Interviewer: The target is a DUF1018 domain-containing protein from Hymenobacter: MNPIQPAQLKVLHLLLKECDLVEMKTTLVGSFTSHRATSSKDMTEYEAQCLVDYLKAEHNGRCKKMRGKIIHYLTLLGYVLNDQTPDWRRINEFVKAIGSNNPRKVQLNFLYHSELPKVVSQVEAMYKHEIKRLKP

The starting antibody Fv, with heavy (HC) and light (LC) chains each numbered sequentially, is: VH: QVQLVQSGAEVKKPGASVKVSCKASGYTSTDNYMHWVRQAPGQGLEWMGEIYPQSGQINYNEKFNTRVTMTRDTSTSTVYMELSSLRSEDTAVYYCVLEAADELGLPVTYWGQGTTVTVSS VL: DIQLTQSPSFLSASVGDRVTITCSASTSINDVEWYQQKPGKAPKLLIYTTDKLASGVPSRFSGSGSGTEFTLTISSLQPEDFATYYCHQIFDSQSTFGQGTKLEIK

Structure prediction before any mutation:
Amino acid sequence: MNPIQPAQLKVLHLLLKECDLVEMKTTLVGSFTSHRATSSKDMTEYEAQCLVDYLKAEHNGRCKKMRGKIIHYLTLLGYVLNDQTPDWRRINEFVKAIGSNNPRKVQLNFLYHSELPKVVSQVEAMYKHEIKRLKP
Amino acid sequence: QVQLVQSGAEVKKPGASVKVSCKASGYTSTDNYMHWVRQAPGQGLEWMGEIYPQSGQINYNEKFNTRVTMTRDTSTSTVYMELSSLRSEDTAVYYCVLEAADELGLPVTYWGQGTTVTVSS
Amino acid sequence: DIQLTQSPSFLSASVGDRVTITCSASTSINDVEWYQQKPGKAPKLLIYTTDKLASGVPSRFSGSGSGTEFTLTISSLQPEDFATYYCHQIFDSQSTFGQGTKLEIK
Repeated sequence: MNPIQPAQLKVLHLLLKECDLVEMKTTLVGSFTSHRATSSKDMTEYEAQCLVDYLKAEHNGRCKKMRGKIIHYLTLLGYVLNDQTPDWRRINEFVKAIGSNNPRKVQLNFLYHSELPKVVSQVEAMYKHEIKRLKP
Repeated sequence: QVQLVQSGAEVKKPGASVKVSCKASGYTSTDNYMHWVRQAPGQGLEWMGEIYPQSGQINYNEKFNTRVTMTRDTSTSTVYMELSSLRSEDTAVYYCVLEAADELGLPVTYWGQGTTVTVSS
Repeated sequence: DIQLTQSPSFLSASVGDRVTITCSASTSINDVEWYQQKPGKAPKLLIYTTDKLASGVPSRFSGSGSGTEFTLTISSLQPEDFATYYCHQIFDSQSTFGQGTKLEIK
């Protein structure tokens, strides 16, 4: 049984923070090790991967609302295909290019929960500005 | 572990068509672009197009726009590229490429093993 | 359609050398990626978003540029760095690779 890898430890701690579950770490480690361990350093590689996969799903669920807002505002701003469904390549090109509010320059579904509020605020401001500009 | 496995080598005559498959495993998201890139012997990389499997949105390189068709089957995590009216200059290794993120959320591309397509009379 | 032209097409250098490869775009673009390809293998991503190292890439690699001119720099060439390098971009839903730069041992 291989021990937890250094990269898994980094991902685990990042995801605990992004899911607002840092205070639940001991409980989660216990659950995923059948109550053998209380420290993430004592997990096996397999147990750690199971916990990481669980936290990825939790993180994805937490991001849904803010991602939905970003997509919604961008579709209102015309980032759509002819059938009015989202134009994902254009949306992701925009998100990667928005400057200081996405300094990692990554596409929408790669943004962490902590990174999303700035992007929501920017696209919301863009939409409100566009509506104001169009009002005579 | 993310792995892209492509269908086997093909030998074709000019004017025929070829359909190459690419099955992804170890990556559960359909919210990621899959690209097709080819490389002729001794030559550089050439982008053929992309598909977004979640929506089916496709963007083709205009060079191939009447000869290439990309499709997907999300239930099997498989994408396909079909190139018709083959010419000798279509002889190349064809790669599928997954535009993804690694475990730390950093951009990475995963490449299939390549499929050699040989077009000869 | 956007064209990427790399310079030089071939480069001969010694271990320990500083190497710079340029990528020129036919029109202004946002960012480029850099790929390394060794013979018989699929390409590997080195640099994304012009200047950000991909995971596991040594810090001797760096990228810079904007607009139409982009560079890849290897600060102290190692034996494993002899390969072909490609710049790549996606703009307006079209993707383009440069023609490649082959880096050889002197």

Designer: All structures and outcomes here are computed predictions, plausible but unverified by measurement.

Interviewer: For the first round, characterise the binding outcome of HC E50S+Y52L+L106P.

Designer: Greatly impaired binding is predicted. HC E50 originally forms a salt bridge with target R89, HC Y52 rests against target W88, and HC L106 grazes target R104. The variant has no reliable placement. Losing the charge pair and aromatic ring could matter, as could proline constraining CDR-H3, but their effects can't be separated.

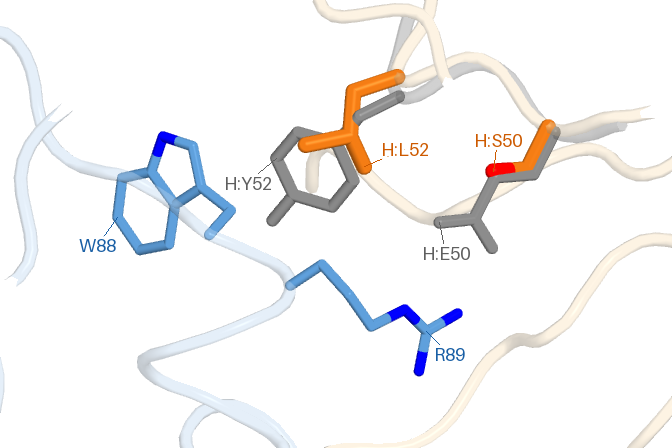
HC Y52L+E50S laid onto the earlier pose near target W88 and R89, with old side chains gray, new ones orange and target residues blue. The close-ups each come from a single predicted structure, whose polar contacts are dashed; only those that persist from model to model count as bonds in the text.

Interviewer: Which direction does affinity move with HC L104E?

Designer: Downward, in the prediction. The leucine lies against target K10 and V11, with its backbone hydrogen-bonded to target Y112. Glutamate leaves the binding geometry uncertain. Despite the nearby lysine, this spot probably suits a hydrophobic side chain.

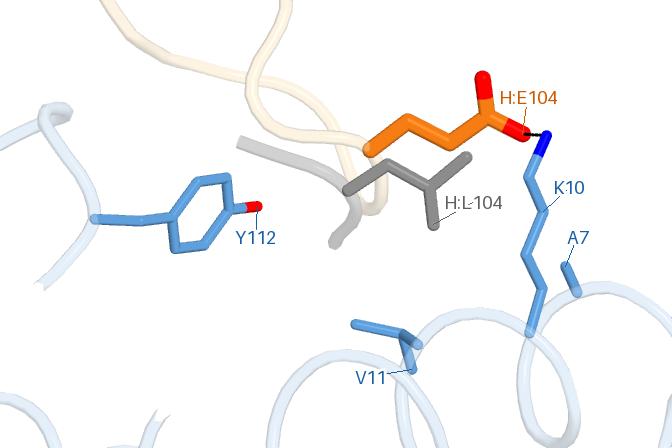
HC L104E with target K10, V11 and Y112.

Interviewer: Does LC D31L+D92N strengthen binding?

Designer: Yes, predicted binding strengthens, and this becomes the parent sequence. LC position 31 trades a salt bridge with target K105 for packing against target K96, whose long hydrocarbon stem can suit leucine. LC D92 brushes target E93, whereas asparagine makes no lasting contact. Removing an acid beside an acid may help, though neither replacement is isolated. LC Y48 also gains a hydrogen bond to target R104's backbone.

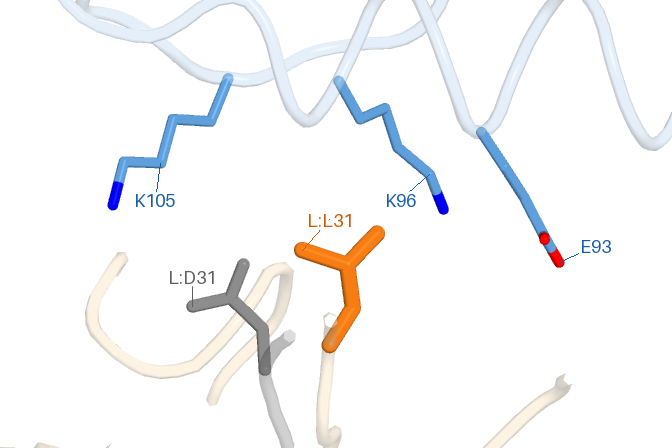
LC D31L with target E93, K96 and K105.

Interviewer: Characterise the outcome of HC A101L.

Designer: Modelled binding is severely impaired. Both residues touch target F110, but with leucine, HC E103 loses its salt bridge to target K56, and HC L104 loses its hold on target V11 and Y112. New contacts elsewhere don't compensate. I infer that the added bulk displaces CDR-H3.

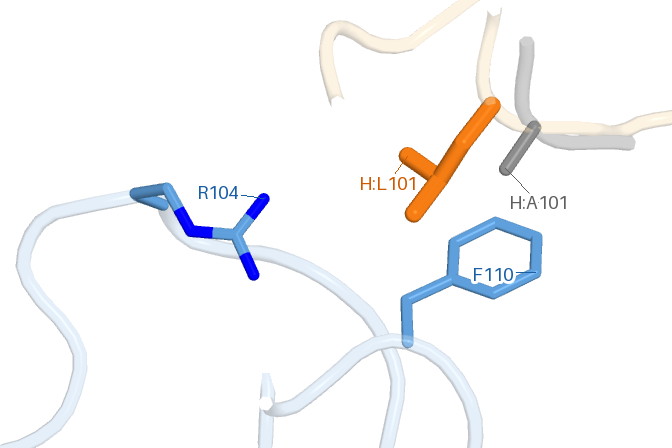
HC A101L with target R104 and F110.

Interviewer: Which way does affinity move with HC A101M?

Designer: Sharply downward, as computed. Alanine fits against target F110, while methionine yields no trustworthy complex. Even a flexible side chain seems too large here.

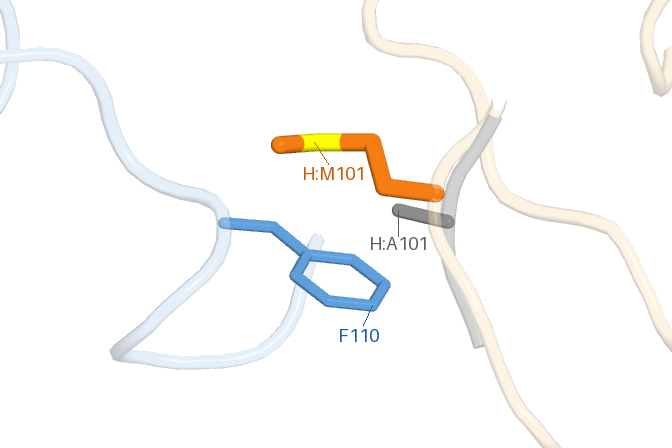
HC A101M with target F110.

Interviewer: Does HC Y33L+Q57F+N59S strengthen binding?

Designer: No, it is expected to get much weaker. In the parent, HC Y33 contacts target W88 and R89, HC Q57 hydrogen-bonds to the backbone of target P86 and W88, and HC N59 skims target R89. The variant can't be placed with certainty. Phenylalanine cannot make glutamine's hydrogen bonds, which may contribute, but any of these replacements could be responsible.

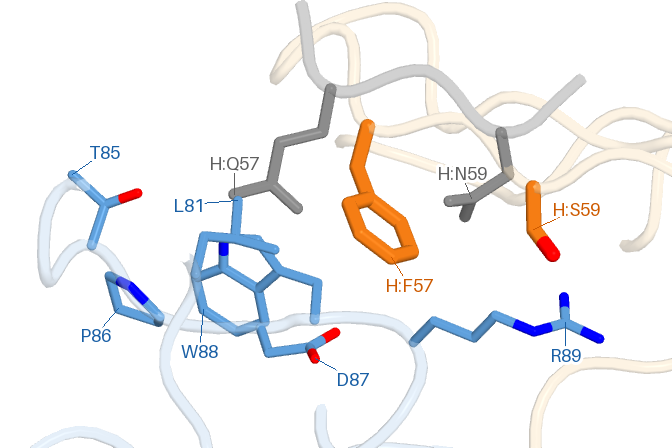
HC Q57F+N59S with target L81, P86, D87, W88 and R89.

Interviewer: How would you characterise binding with LC Y48D?

Designer: Impaired, by prediction. This framework tyrosine lies along target K105 and V106 and hydrogen-bonds to target R104's backbone. Aspartate only grazes target K96. A negative charge looks attractive beside this basic loop, but apparently cannot replace the ring's reach and surface.

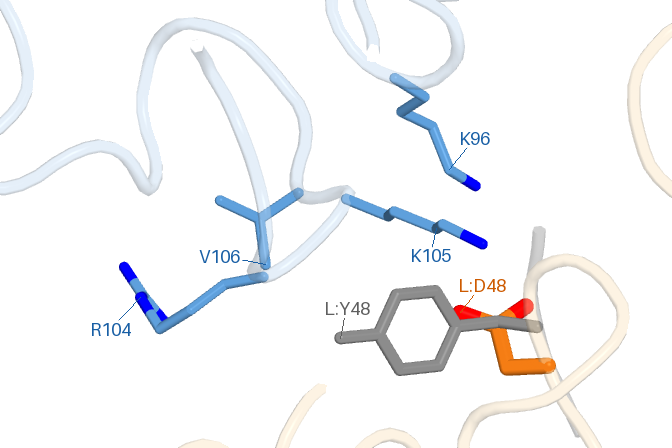
LC Y48D with target K96, R104, K105 and V106.

Interviewer: Where does affinity go with HC Q57R + LC K52N?

Designer: Predicted affinity falls. The arginine gains a salt bridge to target D83 and a hydrogen bond to target T85, but gives up glutamine's bonds to the backbone of target P86 and W88. LC position 52 keeps touching target K105 while losing target P103 and R104. The losses on both chains may together outweigh the new charge pair.

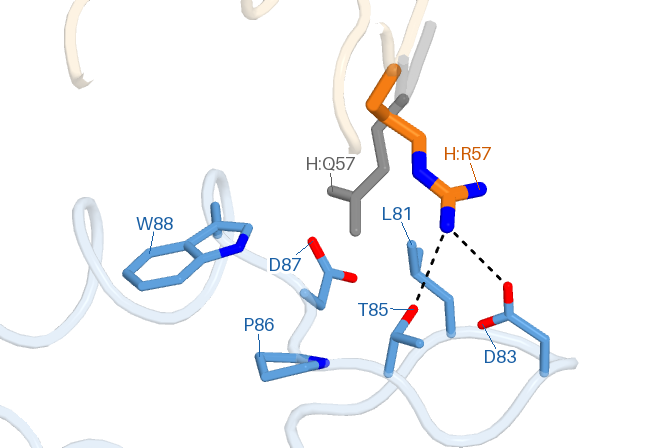
HC Q57R with target L81, D83, T85, P86 and W88.

Interviewer: Does HC G105F strengthen binding?

Designer: Yes, the prediction is far stronger binding, so it joins the parent sequence. Glycine offers just a backbone hydrogen bond to target R104. Phenylalanine keeps that bond and nestles against target L15, H59, F110 and Y112. The ring probably fills a largely hydrophobic pocket that glycine leaves empty.

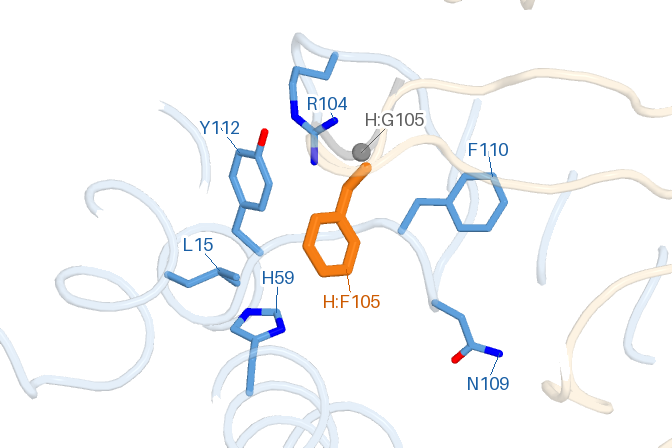
HC G105F with target L15, H59, R104, F110 and Y112.

Interviewer: Characterise the outcome of HC E103R+F105L + LC T49I.

Designer: Heavily impaired binding is expected. At HC position 103, arginine still touches target V11, but the charge reversal removes the salt bridge to target K56. HC L105 retains target F110 and Y112 without reaching L15 or H59. LC I49 stays against target K105, but loses threonine's hydrogen bond to that backbone and its contact with target K96. Each loss could contribute.

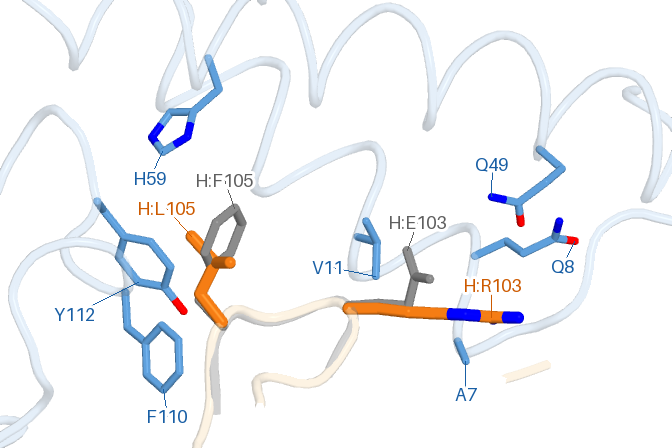
HC F105L+E103R with target V11, H59, F110 and Y112.

Interviewer: Which direction does affinity take with LC L31F?

Designer: Nowhere much; the computed affinity stays put, and the parent keeps leucine. Phenylalanine preserves the contact with target K96 and adds target E93. These charged side chains probably offer a ring little burial.

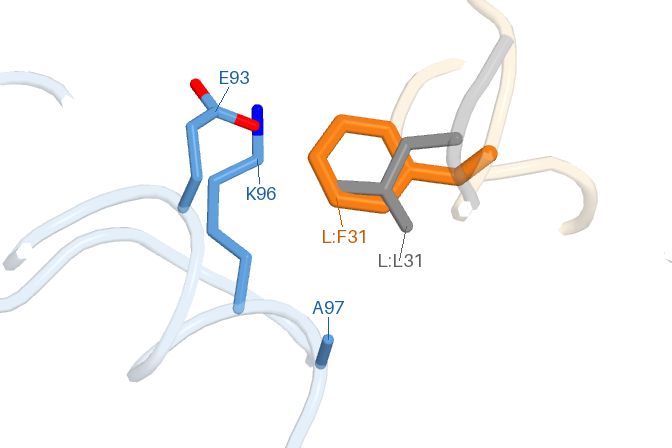
LC L31F with target E93, K96 and A97.

Interviewer: Does HC S55D strengthen binding?

Designer: No, modelled binding stays about the same, so serine remains. It hardly reaches target W88, whereas aspartate hydrogen-bonds to it. Nearby, HC Y33 loses its bond to that residue's backbone, and HC Q57 switches from target D87 to the backbone of target P86. The exchanges may simply cancel.

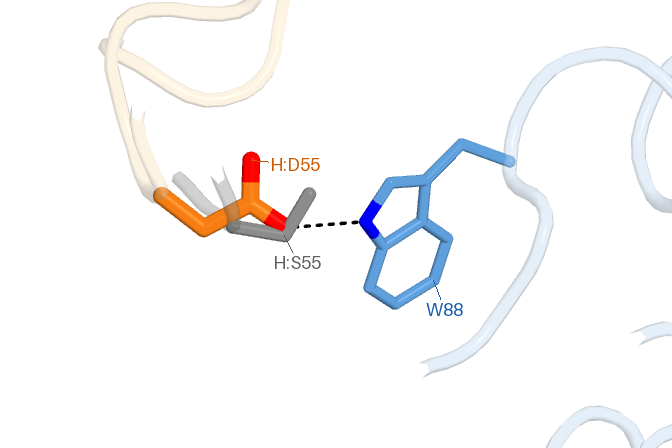
HC S55D with target W88.

Interviewer: Characterise the outcome of HC Y33V+L106W + LC I90T.

Designer: Improved binding is predicted, making this the parent sequence. HC V33 gives up tyrosine's packing and hydrogen bonds at target W88 and R89, and HC E99 loses its salt bridge to target R89. However, HC Y52 now leans on that arginine, and LC position 90 swaps packing against it for a backbone hydrogen bond. HC W106 settles against target R104, which leucine only brushed. Tryptophan's broad face suits arginine, but the credit belongs to the combination.

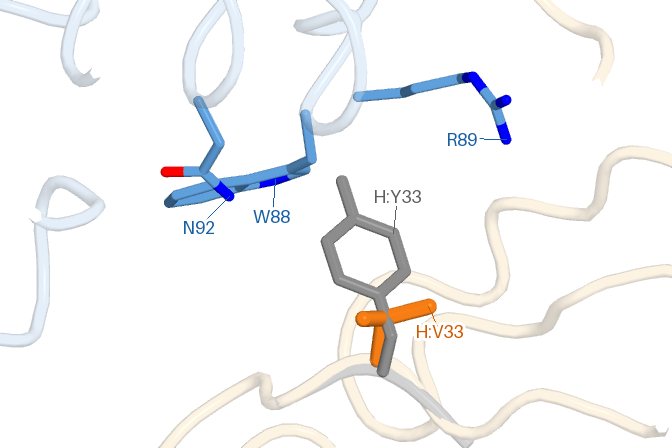
HC Y33V with target W88, R89 and N92.

Interviewer: Which way does affinity move with LC L31W?

Designer: It holds roughly steady in the prediction, and leucine stays. By now leucine only skims target K96. Tryptophan covers target E93, K96 and A97, while LC T49 loses its contact with target K96. As with phenylalanine, extra surface here seems to earn little.

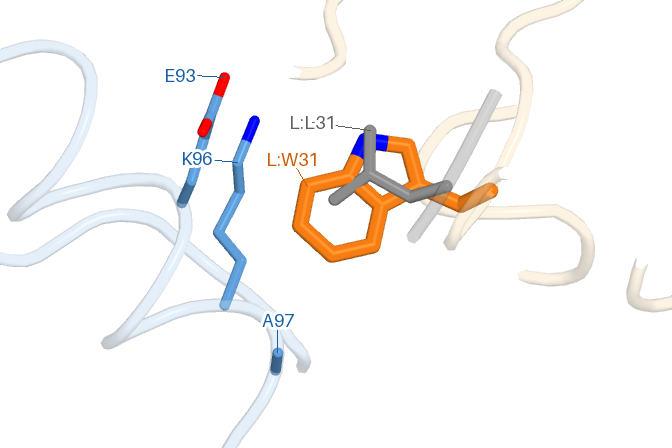
LC L31W with target E93, K96 and A97.

Interviewer: Does HC A101V strengthen binding?

Designer: No, predicted binding becomes far weaker. Valine touches target F110 as alanine does, but HC F105 loses target L15, HC P107 loses target F110, and LC Y48 loses its bond to target R104's backbone. HC E99 gains polar contacts with target K96 and Q107 without rescuing it. As with leucine and methionine, crowding is the likely cause.

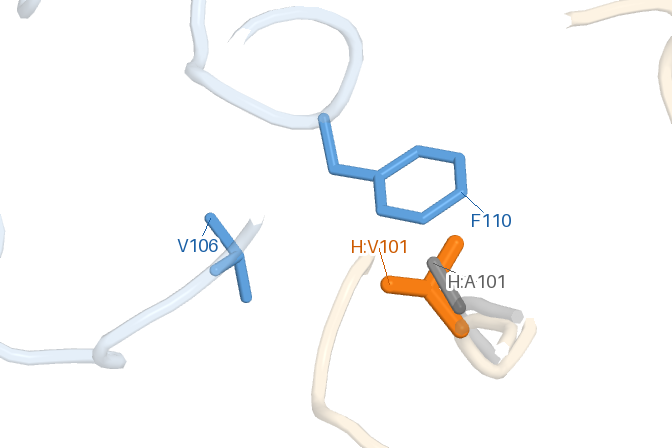
HC A101V with target V106 and F110.

Interviewer: Which design comes out best overall?

Designer: The one carrying HC Y33V+G105F+L106W and LC D31L+I90T+D92N. It has a confidently modelled interface and is predicted to bind far better than the start: VH: QVQLVQSGAEVKKPGASVKVSCKASGYTSTDNVMHWVRQAPGQGLEWMGEIYPQSGQINYNEKFNTRVTMTRDTSTSTVYMELSSLRSEDTAVYYCVLEAADELFWPVTYWGQGTTVTVSS VL: DIQLTQSPSFLSASVGDRVTITCSASTSINLVEWYQQKPGKAPKLLIYTTDKLASGVPSRFSGSGSGTEFTLTISSLQPEDFATYYCHQTFNSQSTFGQGTKLEIK

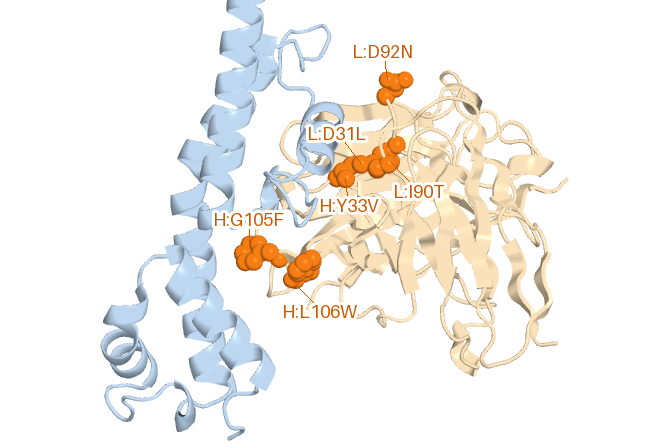
The final complex, with the target pale blue, the binder pale orange and side chains that differ from the start as orange spheres.

Interviewer: What does this target want from a binder?

Designer: The predictions favor a close-fitting CDR-H3. The clearest preferences are phenylalanine at HC 105, against target L15, H59, F110 and Y112, a small alanine at HC 101 beside target F110, and hydrophobic leucine at HC 104 against target K10, V11 and L14. Along target R104 to V106, they favor the aromatic ring and hydroxyl of LC Y48.

Other preferences rest on combined replacements and are less certain. These are an acid at HC 103 for target K56, tryptophan at HC 106 for target R104, and threonine at LC 49 for target K105's backbone. Around target W88 and R89, they include acidic HC E50, aromatic HC Y52 and hydrogen-bonding HC Q57.

Avoid enlarging HC 101 or putting an acid at HC 104 or LC 48. Bigger rings at LC 31 and an acid at HC 55 add contacts but bring no predicted gain.